# Design review: a minibinder for a NifU N-terminal domain protein

The target is the NIF system FeS cluster assembly NifU N-terminal domain-containing protein from the Patescibacteria group.

Target sequence: MDSYYRENILDHYKNPRNFGKLNKPTAGLKLFNSACGDVISMEVKTETASSSGKTIADIKFQGEGCAVSMASASLLTAYAKGKKITDILSLGTEDVLKLLGINLTPSRLKCALLPLETLQKTLLQIKNGNSNK

Starting binder sequence: PRERPLTPRERRTTERLYRLEREGASERAAKLRVAIEEARRAGDRRRERELRNKLARVLGNFAEVAAELMEELQ

In silico complex, binder last:
């Protein structure tokens, strides 16, 4: 009964938060899920906190996919804004399920995880490529 | 199987999700069919094959989603 038909999924699918592009992103990445045909792109802007490392100052996503994939991206980007990069890099499957508020079949879970994978790979570009800042 | 029957509101939400999933899959499939025809006319057989495989995955994923949502509506 706690499946993906909850109103929260519908709301985030129809009214995605943080949908769009950033003007001057620190990094961006687009990933395609060949298993289900979904595509998600992420753009992030970071800022350096003196004692905590880098935080996500702003974030946008675009994409096409099933309701679970799009709602996951909406929920994840809303959660990630203001967080430390390291906190987001530590997220896993259970955290995505908590954001969605439902259980998923294995096939639908792959769709739900694409936004997290895209965001984490985008952040790794910043962590690994921007060490000279 | 479900733990309990859907409330009327939960049923309405599930039906809306089914329609949106169907419409989204149909739109993605239509775009792919146009791209497949363009690749075929250009003689780009590798791209045509890749696009046909993507179309099959979009349709297959929708079939799985539809089956799950219809099961919830039973």
């Amino acid at each position: 009964m706690d499946s993906y038909y909850r109103e929260n999924i519908l709301d985030h699918y129809k009214n995605p938060r943080n949908f769009g592009k950033l003007n001057k992103p620190t990094a961006g990445l687009k990933l395609f899920n060949s298993a289900c045909g979904d595509v998600i792109s992420m753009e992030v802007k970071t800022e350096t906190a003196s004692s905590s490392g880098k935080t996500i100052a702003d974030i946008k996503f675009q994409g096409e996919g099933c309701a679970v994939s799009m709602a996951s991206a909406s929920l994840l980007t809303a959660y990630a804004k203001g967080k430390k990069i390291t906190d987001i890099l530590s997220l896993g499957t259970e955290d995505v399920l908590k954001l969605l508020g439902i259980n998923l079949t294995p096939s639908r879970l792959k769709c739900a995880l694409l936004p997290l994978e895209t965001l984490q790979k985008t952040l790794l570009q910043i962590k690994n490529g921007n060490s000279n800042k | 199987p479900r733990e309990r029957p859907l409330t009327p509101r939960e049923r309405r939400t599930t039906e809306r999700l089914y329609r949106l999933e169907r419409e989204g899959a149909s739109e993605r499939a239509a775009k792919l069919r146009v791209a497949i025809e363009e690749a075929r006319r250009a003689g780009d057989r590798r791209r045509e094959r890749e696009l046909r495989n993507k179309l099959a995955r979009v349709l297959g994923n929708f079939a799985e989603v539809a089956a799950e949502l219809m099961e919830e509506l039973q």

All structures and outcomes here are computational predictions, and none has been tested by experiment.

## 1. Leu6Val

Binder Leu6 lies in a loop ahead of the first helix and has no lasting contact with the target. Leu6Val on the target: a probable wash in predicted binding. Valine makes no stable contact either, which likely explains the indifference, although binder Leu20 gains a backbone hydrogen bond to target Tyr13. The starting design remains the parent sequence, on which the next step builds.

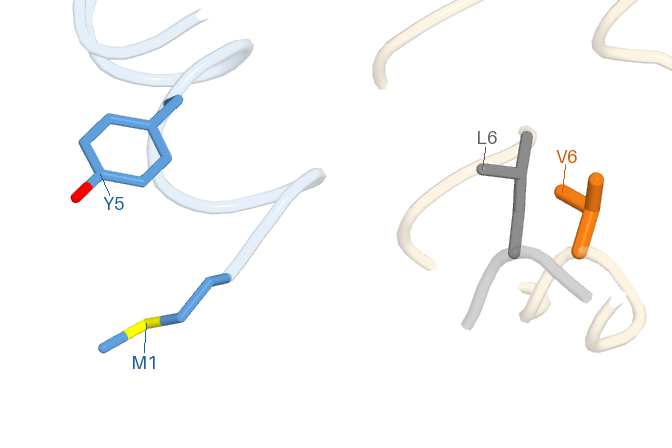
Leu6Val is shown with target Met1 and Tyr5, with the old side chain in gray, the new one in orange and target residues in blue. In every panel, a dashed line is a polar contact in that particular model; the discussion ignores those that don't recur across predictions.

## 2. Asn61Asp

Asn61, in the binder's second helix, rests against target Cys36. Introduced into the binder, Asn61Asp gives a predicted affinity that is compromised. The variant cannot be placed reliably on the target. Aspartate is about the size of asparagine, so the likely cause is the added charge or the loss of the amide's hydrogen bond donor. Asn61 stays.

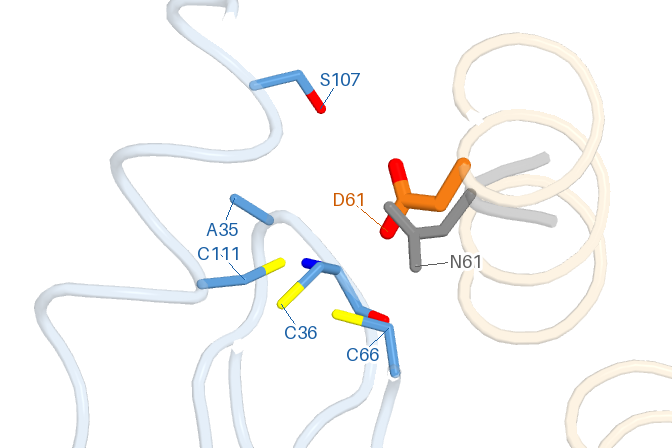
Asn61Asp is shown with target Ala35, Cys36, Cys66, Ser107 and Cys111.

## 3. Leu17Ala

Leu17, in the binder's first helix, lies against Leu10 on a target helix. Incorporating Leu17Ala is predicted to boost affinity. Alanine still reaches Leu10, binder Leu20 now joins it there, and binder Thr13 gains a hydrogen bond to target Glu7. Binder Arg16 no longer sits close to the like charge of target Lys14, while binder Arg57 loses contact with target Ala35. The smaller side chain may let the helices settle together more comfortably. Leu17Ala enters the parent sequence.

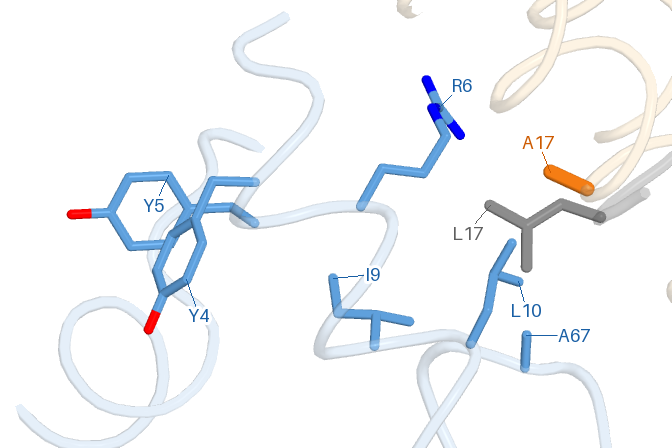
Leu17Ala is shown with target residues including Arg6, Ile9, Leu10 and Ala67.

## 4. Arg16Phe

Arg16, also in the binder's first helix, leans on target Leu10. Arg16Phe on the target: probable impairment of predicted binding, by a large margin. No dependable bound arrangement emerges. Although phenylalanine is a plausible partner for leucine, its rigid ring may fit poorly where a flexible chain with a polar tip is accommodated. The replacement is dropped.

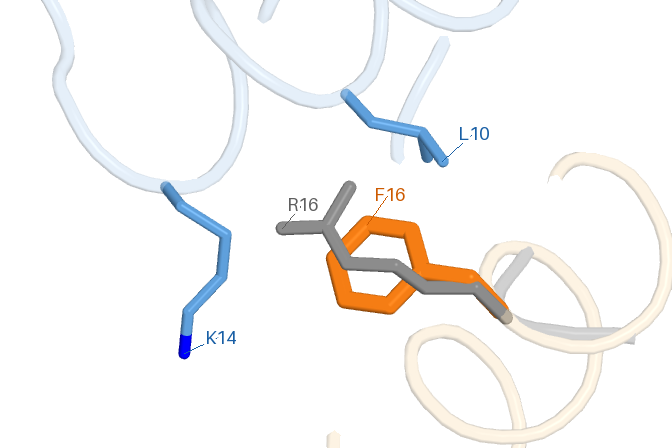
Arg16Phe, laid onto the parent's pose, is shown with target Leu10 and Lys14.

## 5. Glu21Phe

Glu21, in the binder's first helix, touches target Ala67 and hydrogen bonds to its backbone. Introduced into the binder, Glu21Phe gives a computed affinity that is severely compromised. The position of the binder becomes uncertain. Phenylalanine cannot supply the hydrogen bond, and it probably puts a bulky ring against a backbone group that needs a polar partner. Glu21 is retained.

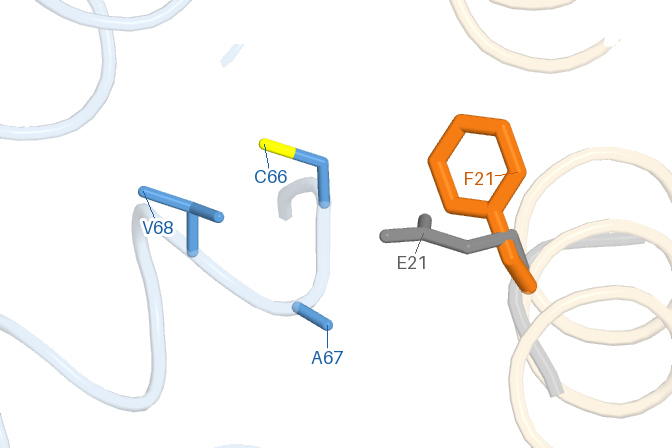
Glu21Phe, laid onto the parent's pose, is shown with target Cys66, Ala67 and Val68.

## 6. Thr13Asp

Thr13, in the binder's first helix, nestles against target Arg6 and Glu7 and hydrogen bonds to the latter. Incorporating Thr13Asp is expected to reduce affinity sharply. The modelled complex is too uncertain for its contacts to be read. A reasonable inference is that aspartate removes a well-placed hydroxyl donor and brings a repelling charge up to Glu7. The parent sequence is unchanged.

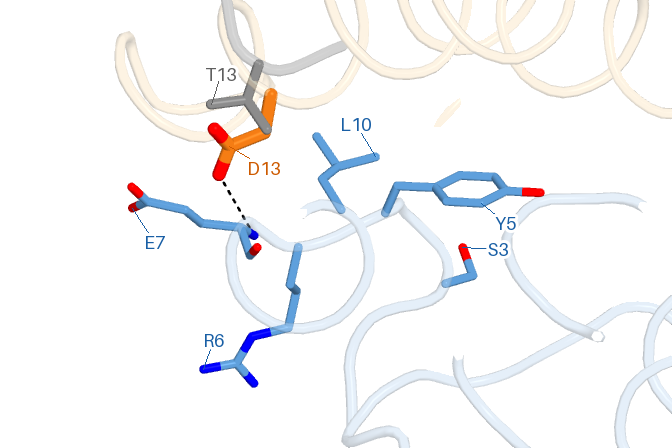
Thr13Asp is shown with target Ser3, Tyr5, Arg6, Glu7 and Leu10.

## 7. Asn61Tyr

In the current parent sequence, binder Asn61 contacts target Cys36 and also hydrogen bonds to target Arg108. Asn61Tyr on the target: probable impairment, predicted to be large. The variant has no trustworthy placement. Tyrosine may be too big for the space beside Cys36, and together with step 2 this suggests a need for a compact, neutral, polar side chain. Asparagine is kept.

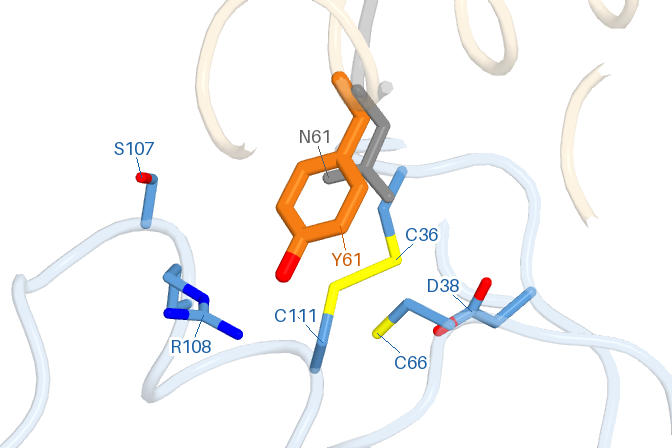
Asn61Tyr is shown with target residues including Cys36, Asp38, Cys66 and Arg108.

## 8. Arg28Ala

Arg28, in the binder's first helix, lies along target Glu64 and Gly65 and hydrogen bonds to the Gly65 backbone. Introduced into the binder, Arg28Ala gives a predicted affinity that is greatly compromised. How this variant would sit is unresolved. A methyl group has neither the reach nor the donors of arginine, so the replacement probably removes an anchor. It is not carried forward.

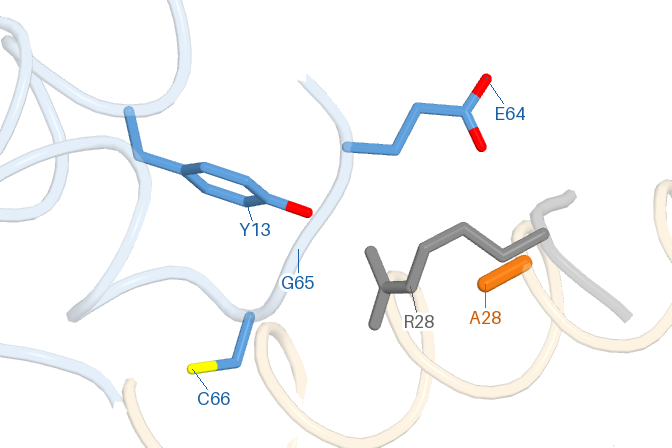
Arg28Ala is shown with target Tyr13, Glu64, Gly65 and Cys66.

## 9. Lys54Trp

Lys54, in the binder's second helix, rests on Phe32 in a target strand. Incorporating Lys54Trp is predicted to boost affinity. Tryptophan keeps the Phe32 contact, extends to target Gly37 and Val39, and hydrogen bonds to the Gly37 backbone. The indole seems to suit this patch because it offers both a broad nonpolar face and an NH donor. The parent sequence becomes Leu17Ala/Lys54Trp.

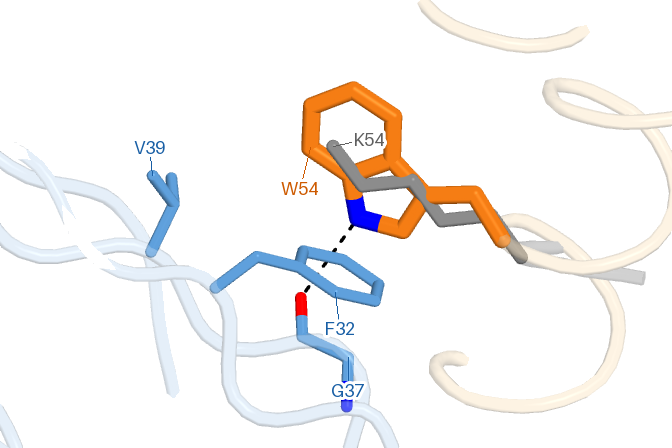
Lys54Trp is shown with target Phe32, Gly37 and Val39.

## 10. Val65Ile

Val65, in the binder's second helix, sits against target Arg108. Val65Ile on the target: a probable wash, as modelled. Isoleucine keeps that contact and also reaches target Cys66. There appears to be room for another methyl group, but little reward for filling it. Valine stays in the parent sequence.

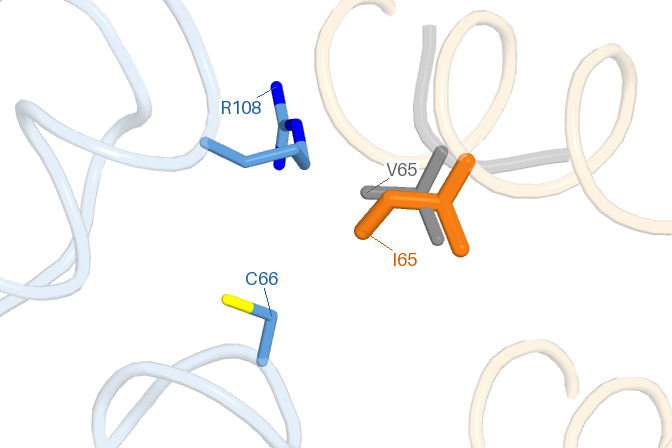
Val65Ile is shown with target Cys66 and Arg108.

## 11. Val65Ala

This step shortens the same binder valine, whose partner is target Arg108. Introduced into the binder, Val65Ala gives a computed affinity that is essentially conserved. Alanine still meets Arg108, and binder Leu20 picks up a contact with target Tyr13. Among small nonpolar residues, exact size seems to matter little at position 65. The replacement is not adopted.

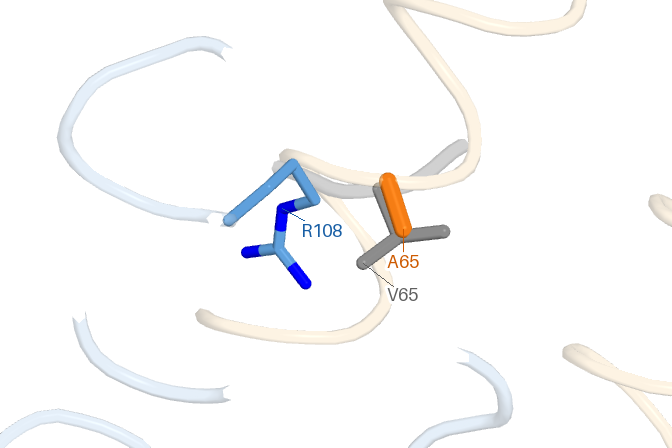
Val65Ala is shown with target Arg108.

## 12. Arg16Glu

In the current parent sequence, binder Arg16 only grazes target Leu10 and Lys14. Incorporating Arg16Glu is expected to reduce affinity. Glutamate contacts Leu10 and forms a salt bridge with Lys14. Elsewhere, binder Leu20 trades target Leu10 for Tyr13, binder Arg57 regains target Ala35, and binder Glu68 loses its packing against target Arg108. These shifts may offset the new charge pair, but the contacts do not clearly explain the result. Arg16 stays.

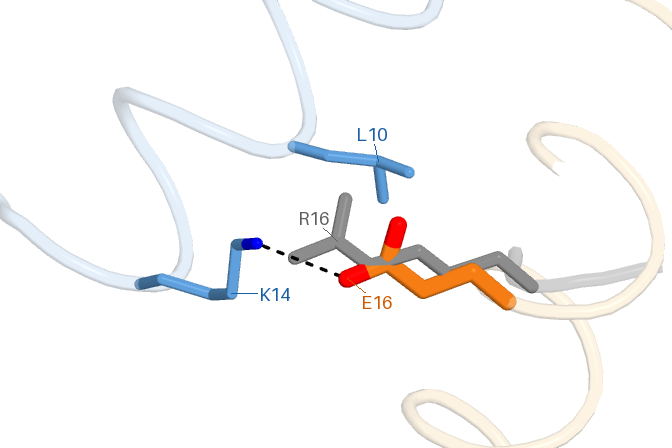
Arg16Glu is shown with target Leu10 and Lys14.

## 13. Arg57Ala

Arg57, in the binder's second helix, touches Ser34 in a target loop and hydrogen bonds to its backbone. Arg57Ala on the target: probable improvement in predicted binding. Alanine gives up that bond and only skims target Ser34 through Gly37, while binder Val58 gains a contact with Gly37. Removing the long side chain may let the helix seat better against the loop. The parent sequence becomes Leu17Ala/Lys54Trp/Arg57Ala.

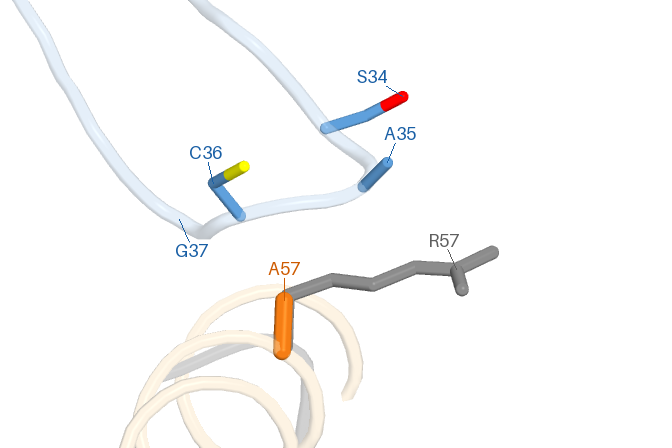
Arg57Ala is shown with target Ser34, Ala35, Cys36 and Gly37.

## 14. Thr13His

Binder Thr13 still contacts target Arg6 and Glu7, with its hydrogen bond to Glu7 intact. Introduced into the binder, Thr13His gives a modelled affinity that is heavily compromised. Histidine makes only glancing contact with target Ser3, Glu7 and Leu10, although binder Glu68 gains a hydrogen bond to target Ser107. The ring apparently cannot reproduce the close fit and bonding geometry of threonine, which is retained.

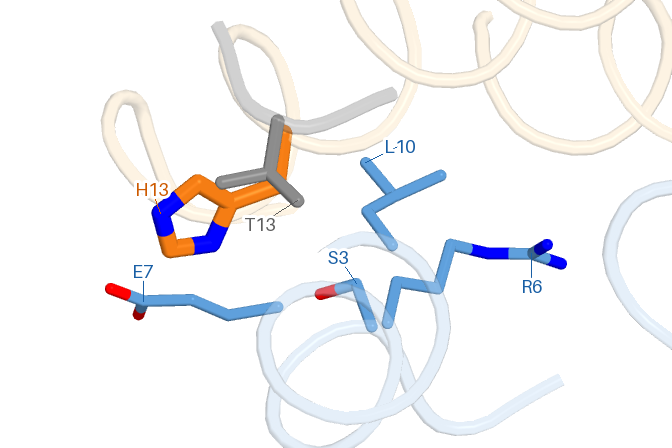
Thr13His is shown with target Ser3, Arg6, Glu7 and Leu10.

## 15. Val65Ile

Val65Ile returns in a parent sequence that now carries Ala57, with binder Val65 still against target Arg108. Incorporating it is predicted not to alter affinity appreciably. As in step 10, isoleucine contacts both Arg108 and target Cys66, again suggesting that this added contact is worth little. Valine is kept.

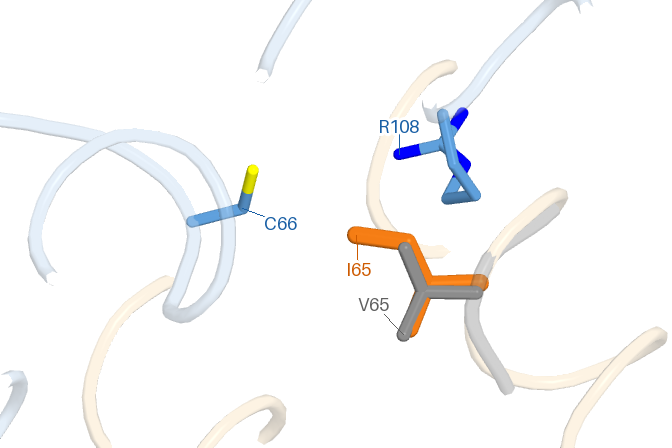
Val65Ile is shown beside target Cys66 and Arg108.

## 16. Lys31Met

Lys31, in the binder's first helix, forms a salt bridge with Glu64 on a target strand. Lys31Met on the target: probable impairment of computed binding. Methionine makes no persistent contact. Because it is similar to lysine in length and flexibility, the missing positive charge is the likely cause. Lys31 stays.

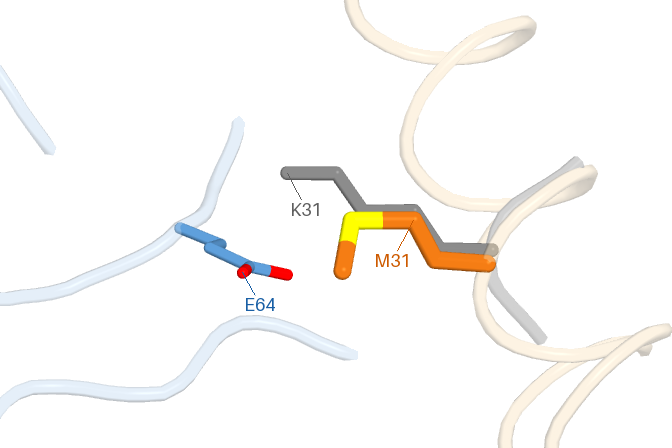
Lys31Met is shown with target Glu64.

## 17. Thr14Leu

Thr14, in the binder's first helix, just brushes target Arg6. Introduced into the binder, Thr14Leu gives a predicted affinity that is roughly conserved. Leucine lies more fully against Arg6, but nonpolar contact with a flexible, charged side chain may offer little. The parent sequence keeps Thr14.

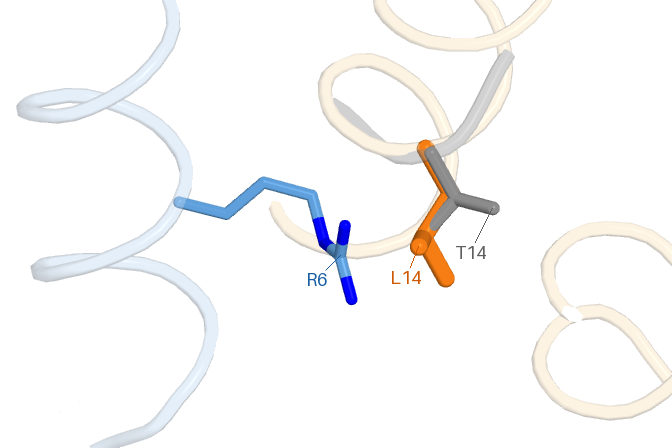
Thr14Leu is shown with target Arg6.

## 18. Ala57Thr

Binder Ala57, in place since step 13, is in light contact with target Ser34 through Gly37. Incorporating Ala57Thr is expected to reduce affinity. Threonine presses against target Cys36. Alanine outranks both threonine and arginine here, which suggests that bulk beside this loop is unwelcome; the lower helix propensity of threonine may add to the cost. Ala57 remains.

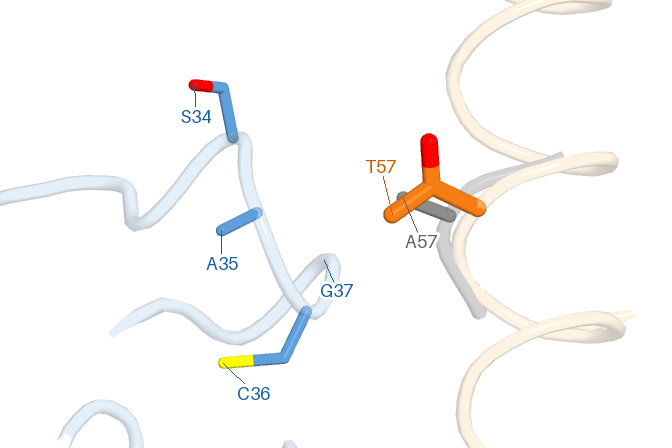
Ala57Thr is shown with target Ser34, Ala35, Cys36 and Gly37.

## 19. Thr13Lys

Lysine replaces binder Thr13, the neighbor of target Arg6 and hydrogen bond partner of target Glu7. Thr13Lys on the target: probable impairment, with a large predicted loss. Lysine touches Glu7 and forms a salt bridge with it, but the Arg6 contact disappears, and binder Arg16 loses its hold on target Leu10. Since aspartate, histidine and lysine all fare far worse, a compact shape with a hydroxyl probably matters more here than charge. Thr13 stays.

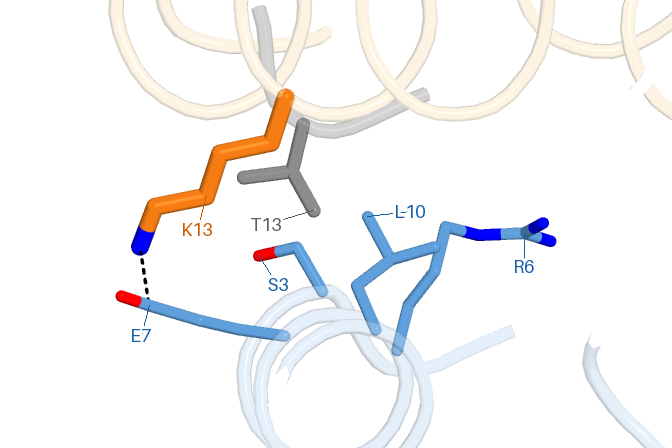
Thr13Lys is shown with target Ser3, Arg6, Glu7 and Leu10.

## The top-ranked design

The best variant in the series is Leu17Ala/Lys54Trp/Arg57Ala. It ranks far above the starting design in predicted binding, and its interface is modelled with confidence.

Final binder sequence: PRERPLTPRERRTTERAYRLEREGASERAAKLRVAIEEARRAGDRRRERELRNWLAAVLGNFAEVAAELMEELQ

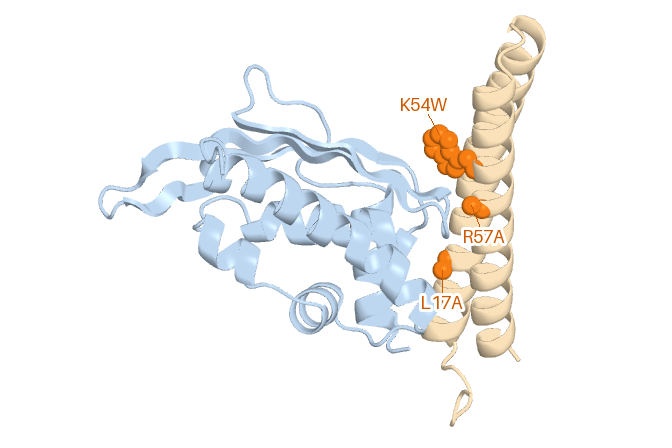
The whole final complex is shown with the target in pale blue, the binder in pale orange and the Leu17Ala/Lys54Trp/Arg57Ala side chains as orange spheres.

## What this target wants from a binder

Along the binder's first helix, the predictions favor threonine at 13, bonded to target Glu7, and alanine over leucine at 17, against target Leu10. Arginine at 16 is preferred to phenylalanine or glutamate, although its modest contacts do not show why. Farther along, they favor keeping three charged binder residues: Glu21 for the backbone of target Ala67, Arg28 for the backbone of target Gly65, and Lys31 for a salt bridge with target Glu64.

On the second helix, they favor tryptophan at 54 over target Phe32 and Gly37, alanine at 57 beside the target loop, and asparagine at 61 between target Cys36 and Arg108. Binder Glu64 and Glu68 form salt bridges with target Arg108, binder Arg9 with target Glu7, and binder Glu72 with target Arg6, but no step tests their importance. Binder positions 6, 14 and 65 tolerate the nonpolar replacements tried, without clear gain.

The predictions argue against the aromatic residues tried at 16, 21 and 61, charged or larger residues at 13, a negative charge at 61, added bulk at 57, and removing the positive side chains at 28 and 31. They also caution against judging a replacement by a new contact alone: the salt bridges made by binder Glu16 and Lys13 both come with weaker predicted binding, whereas trimming positions 17 and 57 improves it as neighboring residues gain contacts.